Side-chain replacements in a minibinder against a NUDIX hydrolase

The target was a NUDIX hydrolase, with the sequence: MGAPYQGTDVRVKRGGGRDNRSMAGGVRIRVAVCLTRDGRMLLVQHEKTGRRYWLLPGGGLERGETIASCAAREVEEETGYRVKPGRLVLVCEAIEPAGRHILNLVYEGRITAGSLAVGVDDSALRDAAWHERGAIAALTMYPPVARELLECWDEGFAGPVREVGNVWR

The starting design was a helical minibinder of 79 residues: ENEENKELLELVLEFTETFERIMGWYDEKEKERIEELRNMVKTDEDLDIVGEKMEEYLDDPDIDSLQLFETIYDLIKNR

Predicted starting complex, target first:
Amino acid sequence: MGAPYQGTDVRVKRGGGRDNRSMAGGVRIRVAVCLTRDGRMLLVQHEKTGRRYWLLPGGGLERGETIASCAAREVEEETGYRVKPGRLVLVCEAIEPAGRHILNLVYEGRITAGSLAVGVDDSALRDAAWHERGAIAALTMYPPVARELLECWDEGFAGPVREVGNVWR
Amino acid sequence: ENEENKELLELVLEFTETFERIMGWYDEKEKERIEELRNMVKTDEDLDIVGEKMEEYLDDPDIDSLQLFETIYDLIKNR
């Protein structure tokens, strides 16, 4: 039973390692959820290296985990809400030069229980808050798809899946 | 091998600049910091640090792209 992952496993080579030059870890999948209520969307704020930015709540899909269980786990950890994802609404890639390759899957979803409580288990997490639609375009968000996300929201998340492509271009 | 790690340094610098441009954070201060790191990496030992930290980054999903640059910068500056 190896460490499943590493999958890594395209590696920077140093001595006896496996070939890291073509990228370790394979493609990673991040599941994120658009939660809206009363004209507002729930976002979380991370801070790294003294910089703050907003994201949809969510996180990395783990081996053996469904999209629904990933969404439920990550969103509750970050925000205190229990959620179920609904429709897939937006897809984008983050293909870092010679680095990580992340496939972002964005679902609309609904809150089924809980109340807002900013999670304490992630040292980067600083805030979770409901933002008015009109304020979102001015936020620094990652991935940088706020315009496309707002268009999906204007369609009631009922339009075709929005395929944005690689945001690292 | 030192050619490989020199190429890795340039990749670290390139993706740091690219990420900062994507996020709207790239300015003259960040440009100067990127050039400063390029200029501080002089020895084979410096390049070994770059190679090792890139390897850790690729192997550990919890290491952030911005953290990679800052980790290398701090290690080289404080050596």
């Amino acid at each position: 039973m190896g460490a499943p992952y590493q999958g890594t496993d395209v590696r920077v080579k140093r001595g006896g390692g496996r070939d890291n030059r073509s990228m370790a870890g394979g493609v990673r999948i991040r599941v994120a959820v658009c939660l809206t209520r009363d004209g507002r969307m729930l976002l979380v704020q991370h801070e790294k290296t003294g910089r703050r930015y907003w994201l949809l709540p969510g996180g990395g899909l783990e081996r053996g985990e469904t999209i629904a269980s990933c969404a439920a786990r990550e969103v509750e950890e970050e925000t205190g809400y229990r959620v179920k994802p609904g429709r897939l609404v937006l897809v984008c890639e983050a293909i870092e030069p010679a680095g990580r390759h992340i496939l972002n899957l964005v679902y609309e979803g609904r809150i089924t229980a809980g109340s807002l409580a900013v999670g304490v288990d992630d040292s980067a997490l600083r805030d979770a808050a409901w933002h008015e639609r009109g304020a979102i375009a001015a936020l620094t968000m990652y991935p940088p798809v706020a315009r496309e996300l707002l268009e999906c929201w204007d369609e009631g998340f009922a339009g075709p899946v929005r395929e944005v492509g690689n945001v690292w271009r | 091998e030192n050619e490989e790690n020199k190429e890795l340094l340039e990749l670290v610098l390139e993706f740091t600049e690219t990420f900062e441009r994507i996020m709207g954070w790239y300015d003259e201060k960040e440009k100067e910091r990127i050039e400063e790191l390029r200029n501080m990496v002089k020895t084979d030992e410096d390049l070994d640090i770059v190679g090792e930290k890139m390897e850790e980054y690729l192997d550990d999903p919890d290491i952030d792209s911005l953290q990679l640059f800052e980790t290398i910068y701090d290690l080289i500056k404080n050596r």

Nothing was tested at the bench, so all structures and effects on binding are predictions.

The site combined a largely aromatic patch with charged side chains and an exposed turn from Glu96 to Arg100. Binder residues Phe19, Ile22, Met23 and Trp25 covered the patch, which included target Tyr53, Tyr142, Pro144 and Trp168. Binder Leu11, Phe15 and Tyr57 met the turn, while Glu30 and Asp64 formed salt bridges with target Arg51 and Lys48. Each variant was made from, and compared with, the best design so far, called the parent sequence.

D64T scored below the parent sequence. Asp64, in a binder loop, had paired with target Lys48, and the variant had no reliable binding pose. Threonine is uncharged, so losing the salt bridge was a plausible cause.

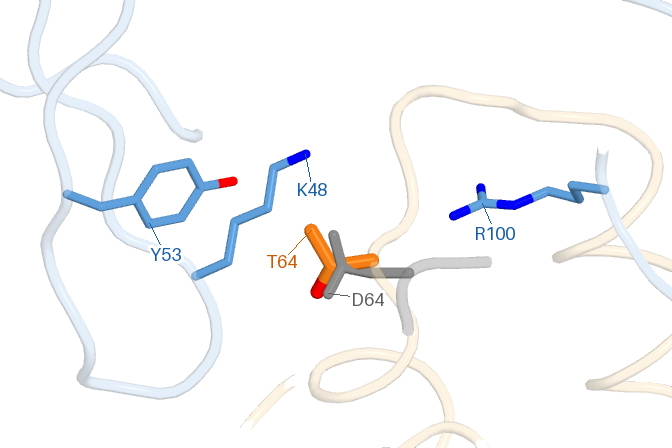
D64T is shown with the old side chain in gray, the new one in orange, and target Lys48, Tyr53 and Arg100 in blue. The close-ups each come from a single predicted structure, whose polar contacts are dashed; the description keeps to bonds found in a majority of the models.

Y57L gave a poorer predicted binder. From the binder's third helix, Tyr57 had hydrogen-bonded to target Glu96 and rested against Arg100. The variant could not be placed with confidence, perhaps because leucine offers neither a hydroxyl for glutamate nor a flat ring for arginine.

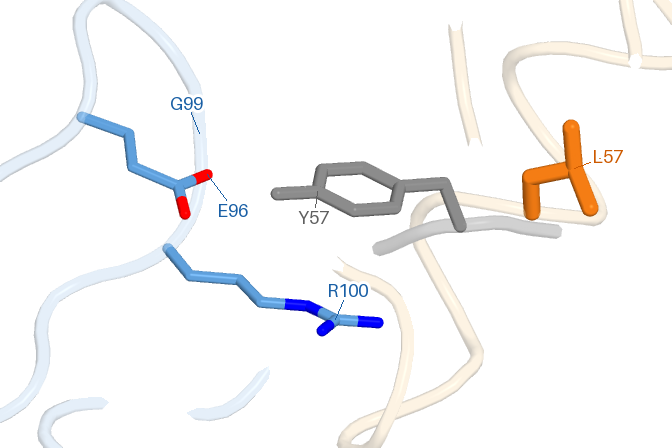
Y57L is laid onto the parent's pose beside target Glu96, Gly99 and Arg100.

E7M/I22L/M23A scored far below the parent sequence. In the binder's first helix, Ile22 had touched target Pro144 and Trp168, Met23 had touched Tyr53 and Tyr142, and Glu7 had no lasting contact. No dependable pose emerged. Alanine may have left the tyrosines uncovered, although its effect was not isolated.

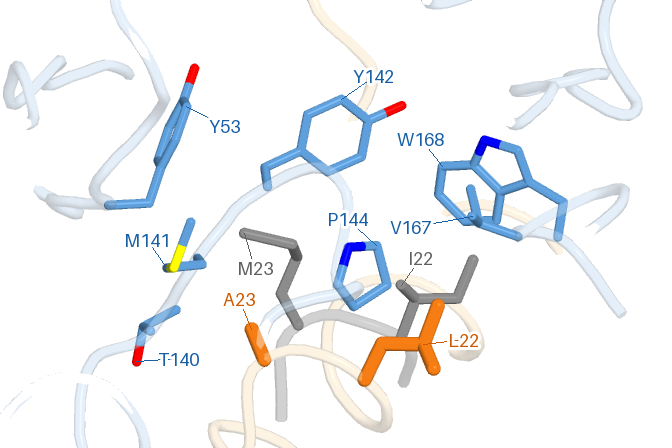
I22L and M23A appear with target Tyr53, Tyr142, Pro144 and Trp168.

With P61F/S65P, predicted binding was far poorer. Binder Pro61, in a loop, had only grazed target Arg28 and Arg100, as Ser65 in the fourth helix had grazed Glu96. Such light contacts did not explain the result, and the new pose was uncertain. Proline restricts the backbone, so removing one and adding another may have reshaped this segment.

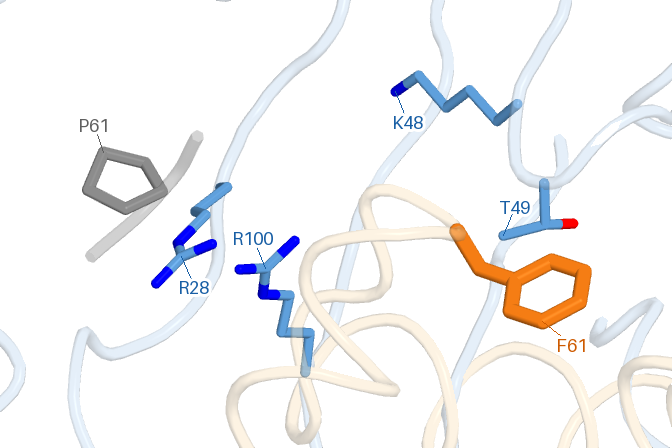
P61F is overlaid on the parent's pose near target Arg28, Lys48, Thr49 and Arg100.

M23Y/Y57K/D62K was a much poorer predicted binder, with no trustworthy pose. It replaced the binder's flexible Met23 against target Tyr53 and Tyr142, and removed the Tyr57 hydroxyl that met target Glu96. Both new lysines occupied positions formerly near target Arg100, making charge repulsion one possible contributor.

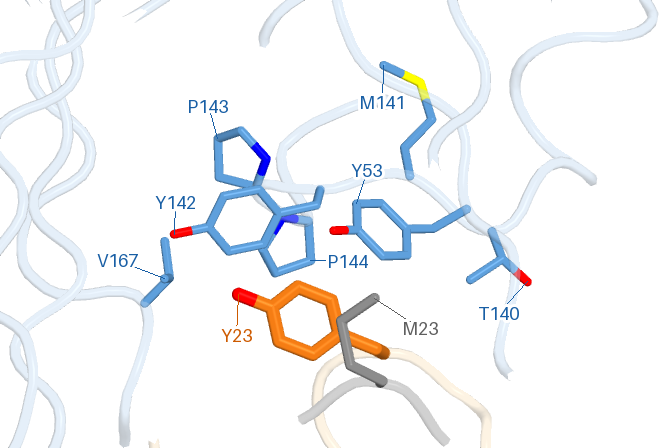
M23Y is shown among target Tyr53, Thr140, Tyr142 and Pro144.

P61I alone scored far below the parent sequence. The binder proline's faint contacts with target Arg28 and Arg100 gave way to an uncertain pose. Since both isoleucine and phenylalanine variants fared badly, the proline probably mattered for the shape of its loop.

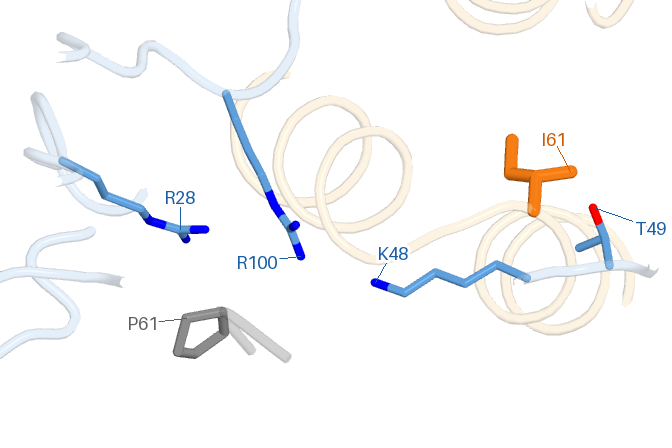
P61I is superimposed on the parent's pose with target Arg28, Lys48, Thr49 and Arg100.

E20M/I22Q scored above the parent sequence and took its place. Binder Gln22 gave up isoleucine's contact with target Pro144 but stayed against Trp168 and hydrogen-bonded to the backbone of Val167 and Arg169. Binder position 20 only brushed target Arg51 before and after. The pose shifted, bringing binder Leu11 onto target Pro97 and taking binder Thr18 off Trp168. The amide's new bonds may have helped, but the two replacements were not separated.

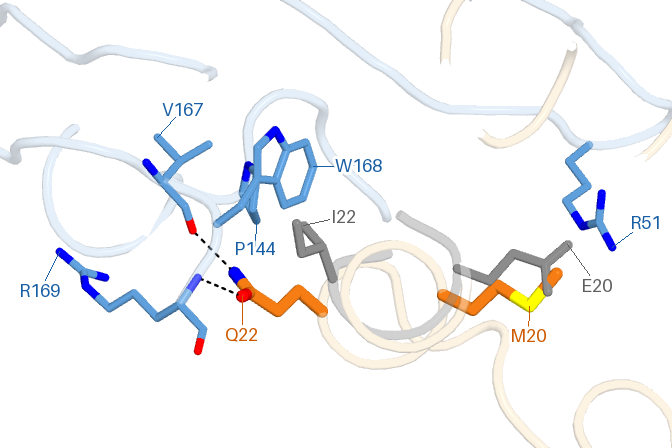
I22Q and E20M are drawn with target Arg51, Pro144, Val167, Trp168 and Arg169.

F15S produced a better predicted binder and was carried forward. In the binder's first helix, Phe15 had lain against target Glu96, Pro97 and Trp168. Serine kept the Pro97 contact and added a hydrogen bond to the Ala98 backbone. Binder Glu14 and Thr18 came against target Pro97 and Trp168, respectively, although Gln22 lost its hold on Trp168 and Arg169. A small hydroxyl-bearing side chain apparently let the helix settle better beside the turn.

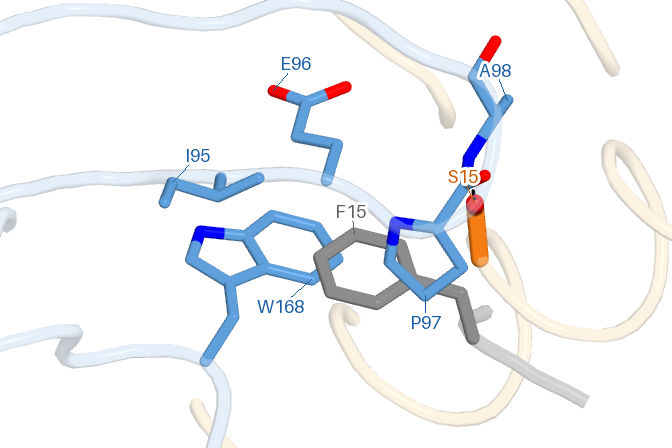
F15S is shown beside target Glu96, Pro97, Ala98 and Trp168.

E1S/M20Y/Q22I scored higher and became the parent sequence. Back at binder position 22, isoleucine traded the hydrogen bond to target Val167 for nonpolar contact with Pro144 and Trp168. Binder Tyr20, like methionine, only skimmed target Arg51, and position 1 had no steady contact. Elsewhere, binder Asp64 regained its salt bridge to Lys48. Isoleucine may have suited the pose adopted with Ser15, though the gain belonged to the replacements as a set.

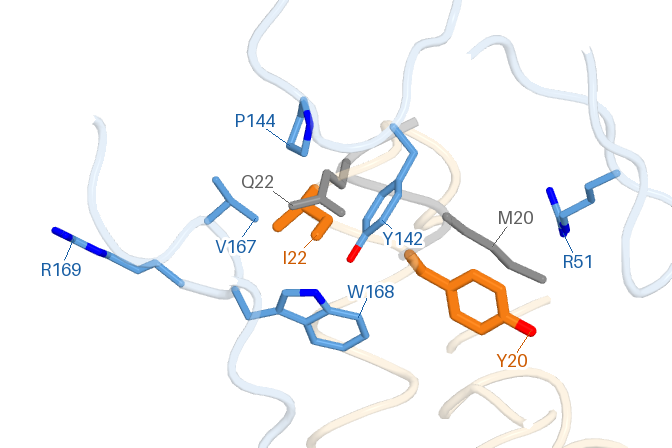
Q22I and M20Y appear with target Arg51, Pro144, Val167 and Trp168.

N5L/D48Q/L66M fell far below the parent sequence. In the binder's fourth helix, Met66 kept leucine's contact with target Thr49 and added Lys48. Binder Leu5 scarcely reached target Arg18, and Gln48 stayed off the interface. Binder Tyr57 moved from target Arg100 toward Ala98 and Gly99, which may have been costly, but the contacts did not clearly explain so large a drop.

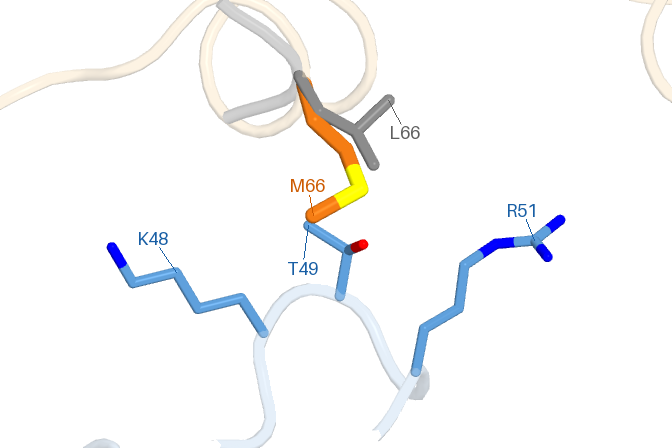
L66M is drawn next to target Lys48, Thr49 and Arg51.

S65D made a poorer predicted binder. Binder Ser65 had hydrogen-bonded to target Glu96 through both side chain and backbone, and touched Trp168. Aspartate still touched both residues but lost the bonds. Putting a negative charge beside glutamate, in place of a hydrogen-bond donor, was the likely penalty.

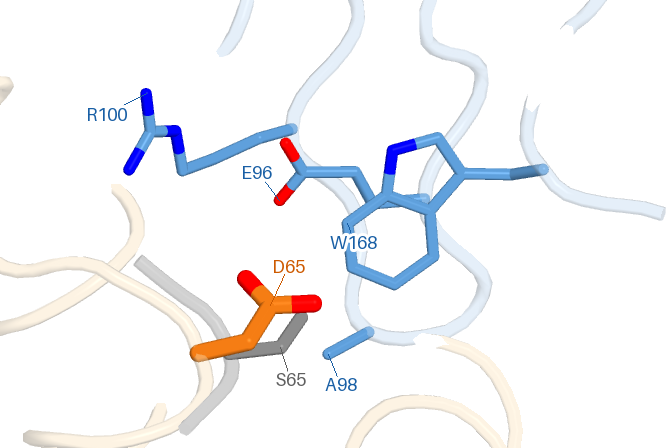
S65D is shown with target Glu96, Ala98, Arg100 and Trp168.

The pair D64T/S65D scored far below the parent sequence. Binder Asp65 again faced the like charge of target Glu96, while Thr64 touched target Lys48 without the former salt bridge. The drop exceeded that of S65D alone, suggesting that the missing charge pair carried its own cost.

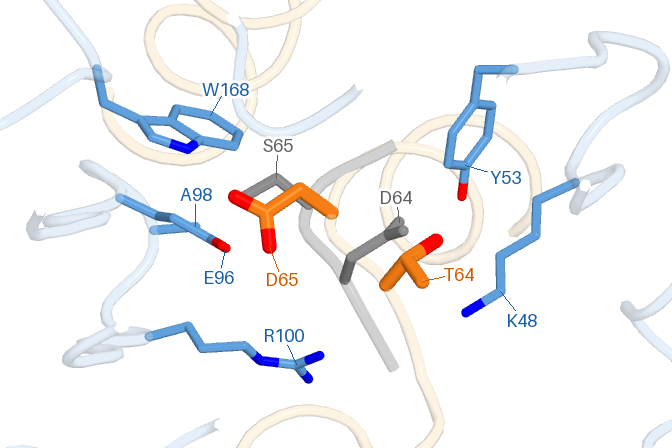
S65D and D64T appear beside target Lys48, Glu96, Arg100 and Trp168.

E4D/S15D/F19M was a far poorer predicted binder. Binder Asp15 kept serine's bond to the target Ala98 backbone but brought a negative charge near Glu96. Binder Met19 still touched target Tyr142 and Trp168, though without phenylalanine's ring, and Asp4 made only glancing contact. Repulsion, lost aromatic packing or both could have been responsible.

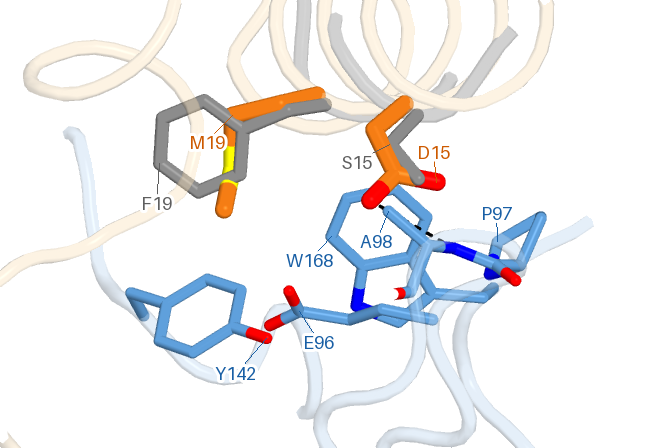
S15D and F19M are drawn with target Glu96, Pro97, Ala98, Tyr142 and Trp168.

S15D/D64T/Q67E scored below the parent sequence. Binder Asp15 again sat near target Glu96, and Thr64 lost the salt bridge to target Lys48. In the binder's fourth helix, however, Glu67 formed a salt bridge with that lysine, which glutamine had merely touched. This may have offset one loss while leaving the repulsion unrelieved.

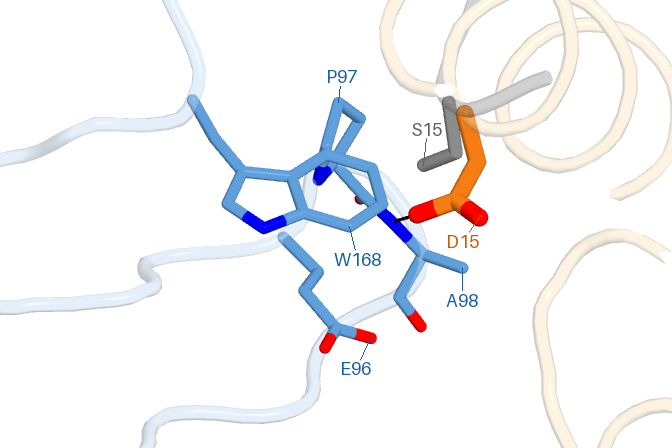
S15D is shown against target Glu96, Pro97, Ala98 and Trp168.

Predicted binding was much poorer for E4S/I22Y/M54D. Binder Ile22 had fitted against target Pro144 and Trp168, and Met54, in the third helix, against Ala98, while Glu4 had no stable contact. The variant found no convincing pose. Tyrosine may have been too bulky, or aspartate ill suited to a nonpolar contact.

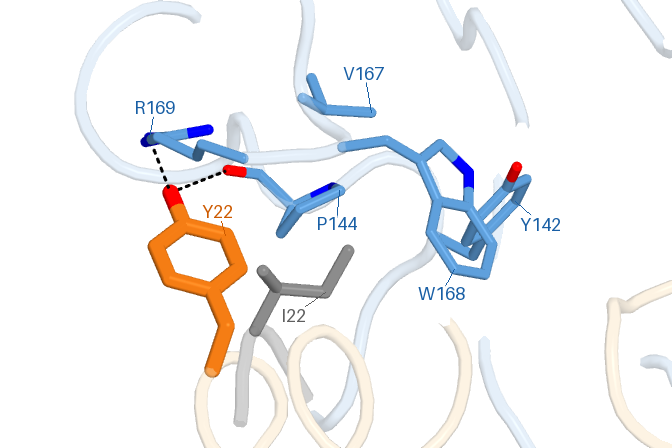
I22Y appears with target Tyr142, Pro144, Val167 and Trp168.

L58F/D59P scored far lower than the parent sequence. At the end of the binder's third helix, Leu58 had contacted target Ala24 and Gly99, with its backbone bonded to Arg28, which Asp59 only grazed. The variant took a different pose, in which Phe58 had no lasting contact and Pro59 met target Thr49. Either a larger ring or a helix-disrupting proline could have unsettled the original fit.

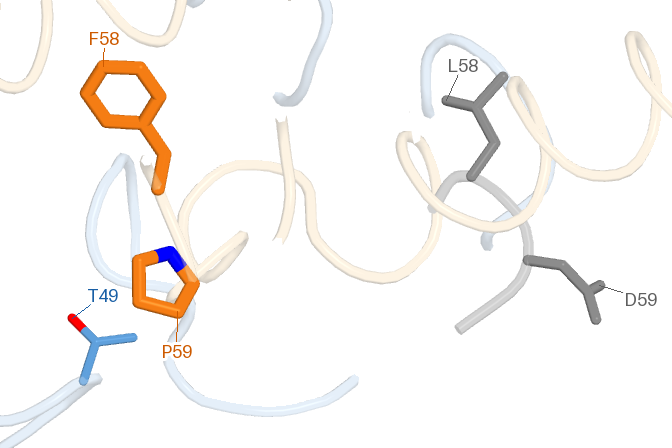
L58F and D59P are shown near target Thr49, with the old binder laid onto the new pose.

F19N/M54I/L66V yielded a far poorer predicted binder. Binder Asn19 kept target Trp168 but lost Tyr142, Ile54 no longer reached target Ala98, and Val66 still touched target Thr49. The hydrogen bond from binder Tyr57 to Glu96 also disappeared. Shorter side chains probably covered the site less fully, though no single replacement could be blamed.

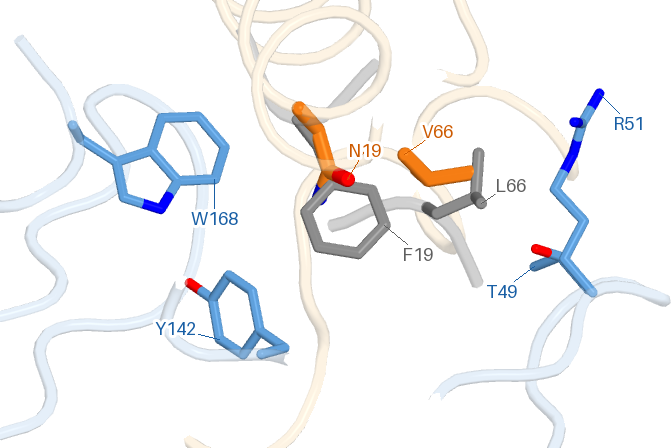
F19N and L66V are drawn with target Thr49, Arg51, Tyr142 and Trp168.

D64T/Q67E/L68M scored about level with the parent sequence, which was retained. The salt bridge to target Lys48 passed from binder position 64 to Glu67, and Met68 just brushed target Ala98, where leucine had made no steady contact. Alongside the other D64T variants, this suggested that the lysine's acidic partner could come from either position.

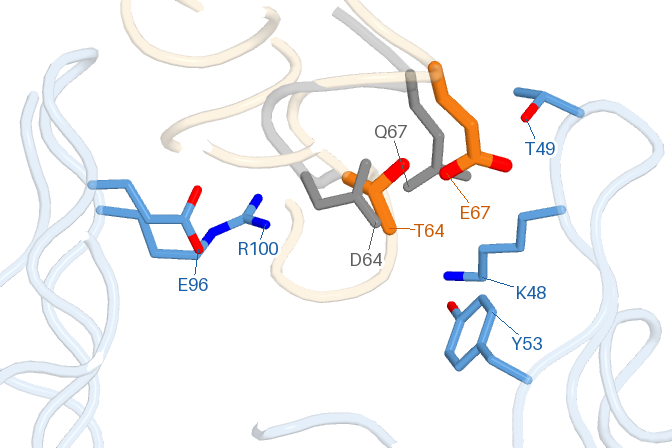
D64T and Q67E appear with target Lys48, Thr49, Tyr53, Glu96 and Arg100.

The best design overall came from the E1S/M20Y/Q22I variant and differed from the start by E1S/F15S/E20Y. It scored far above the starting design and had a confidently predicted interface.

Its sequence was: SNEENKELLELVLESTETFYRIMGWYDEKEKERIEELRNMVKTDEDLDIVGEKMEEYLDDPDIDSLQLFETIYDLIKNR

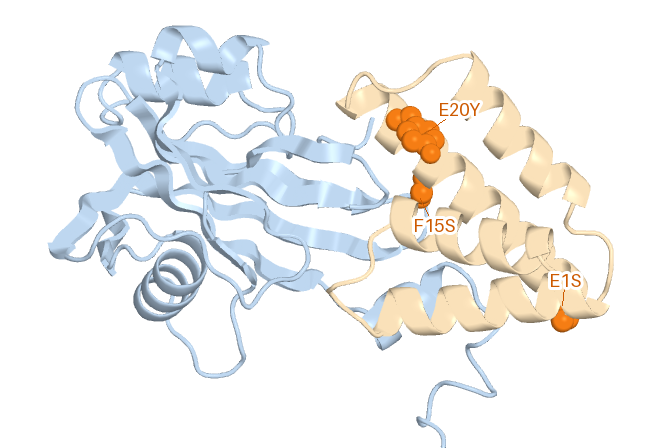
The whole final complex is shown with the target in pale blue, the binder in pale orange, and side chains that differ from the start as orange spheres.

Against this target, the predictions favored nonpolar cover for Tyr53, Tyr142, Pro144 and Trp168, supplied by an aromatic ring at binder position 19 together with Ile22, Met23 and Trp25. Glutamine was also accommodated at 22. The evidence here came from combined replacements, and for Trp25 from contacts alone. At the target's turn, they favored uncharged hydrogen-bond donors on the binder: a small serine at 15 for the Ala98 backbone, and Tyr57 and Ser65 for Glu96. They also favored an acid facing target Lys48, at binder position 64 or possibly 67, and keeping binder Pro61 and, less certainly, Met54 and Leu58.

The binder changes to avoid, by these predictions, were an acid at 65 and probably at 15, both near target Glu96, loss of the tyrosine at 57, and removal of the only acid paired with target Lys48. Variants that shrank positions 19 or 23, or added or removed prolines around the loop between the third and fourth helices, were also disfavored.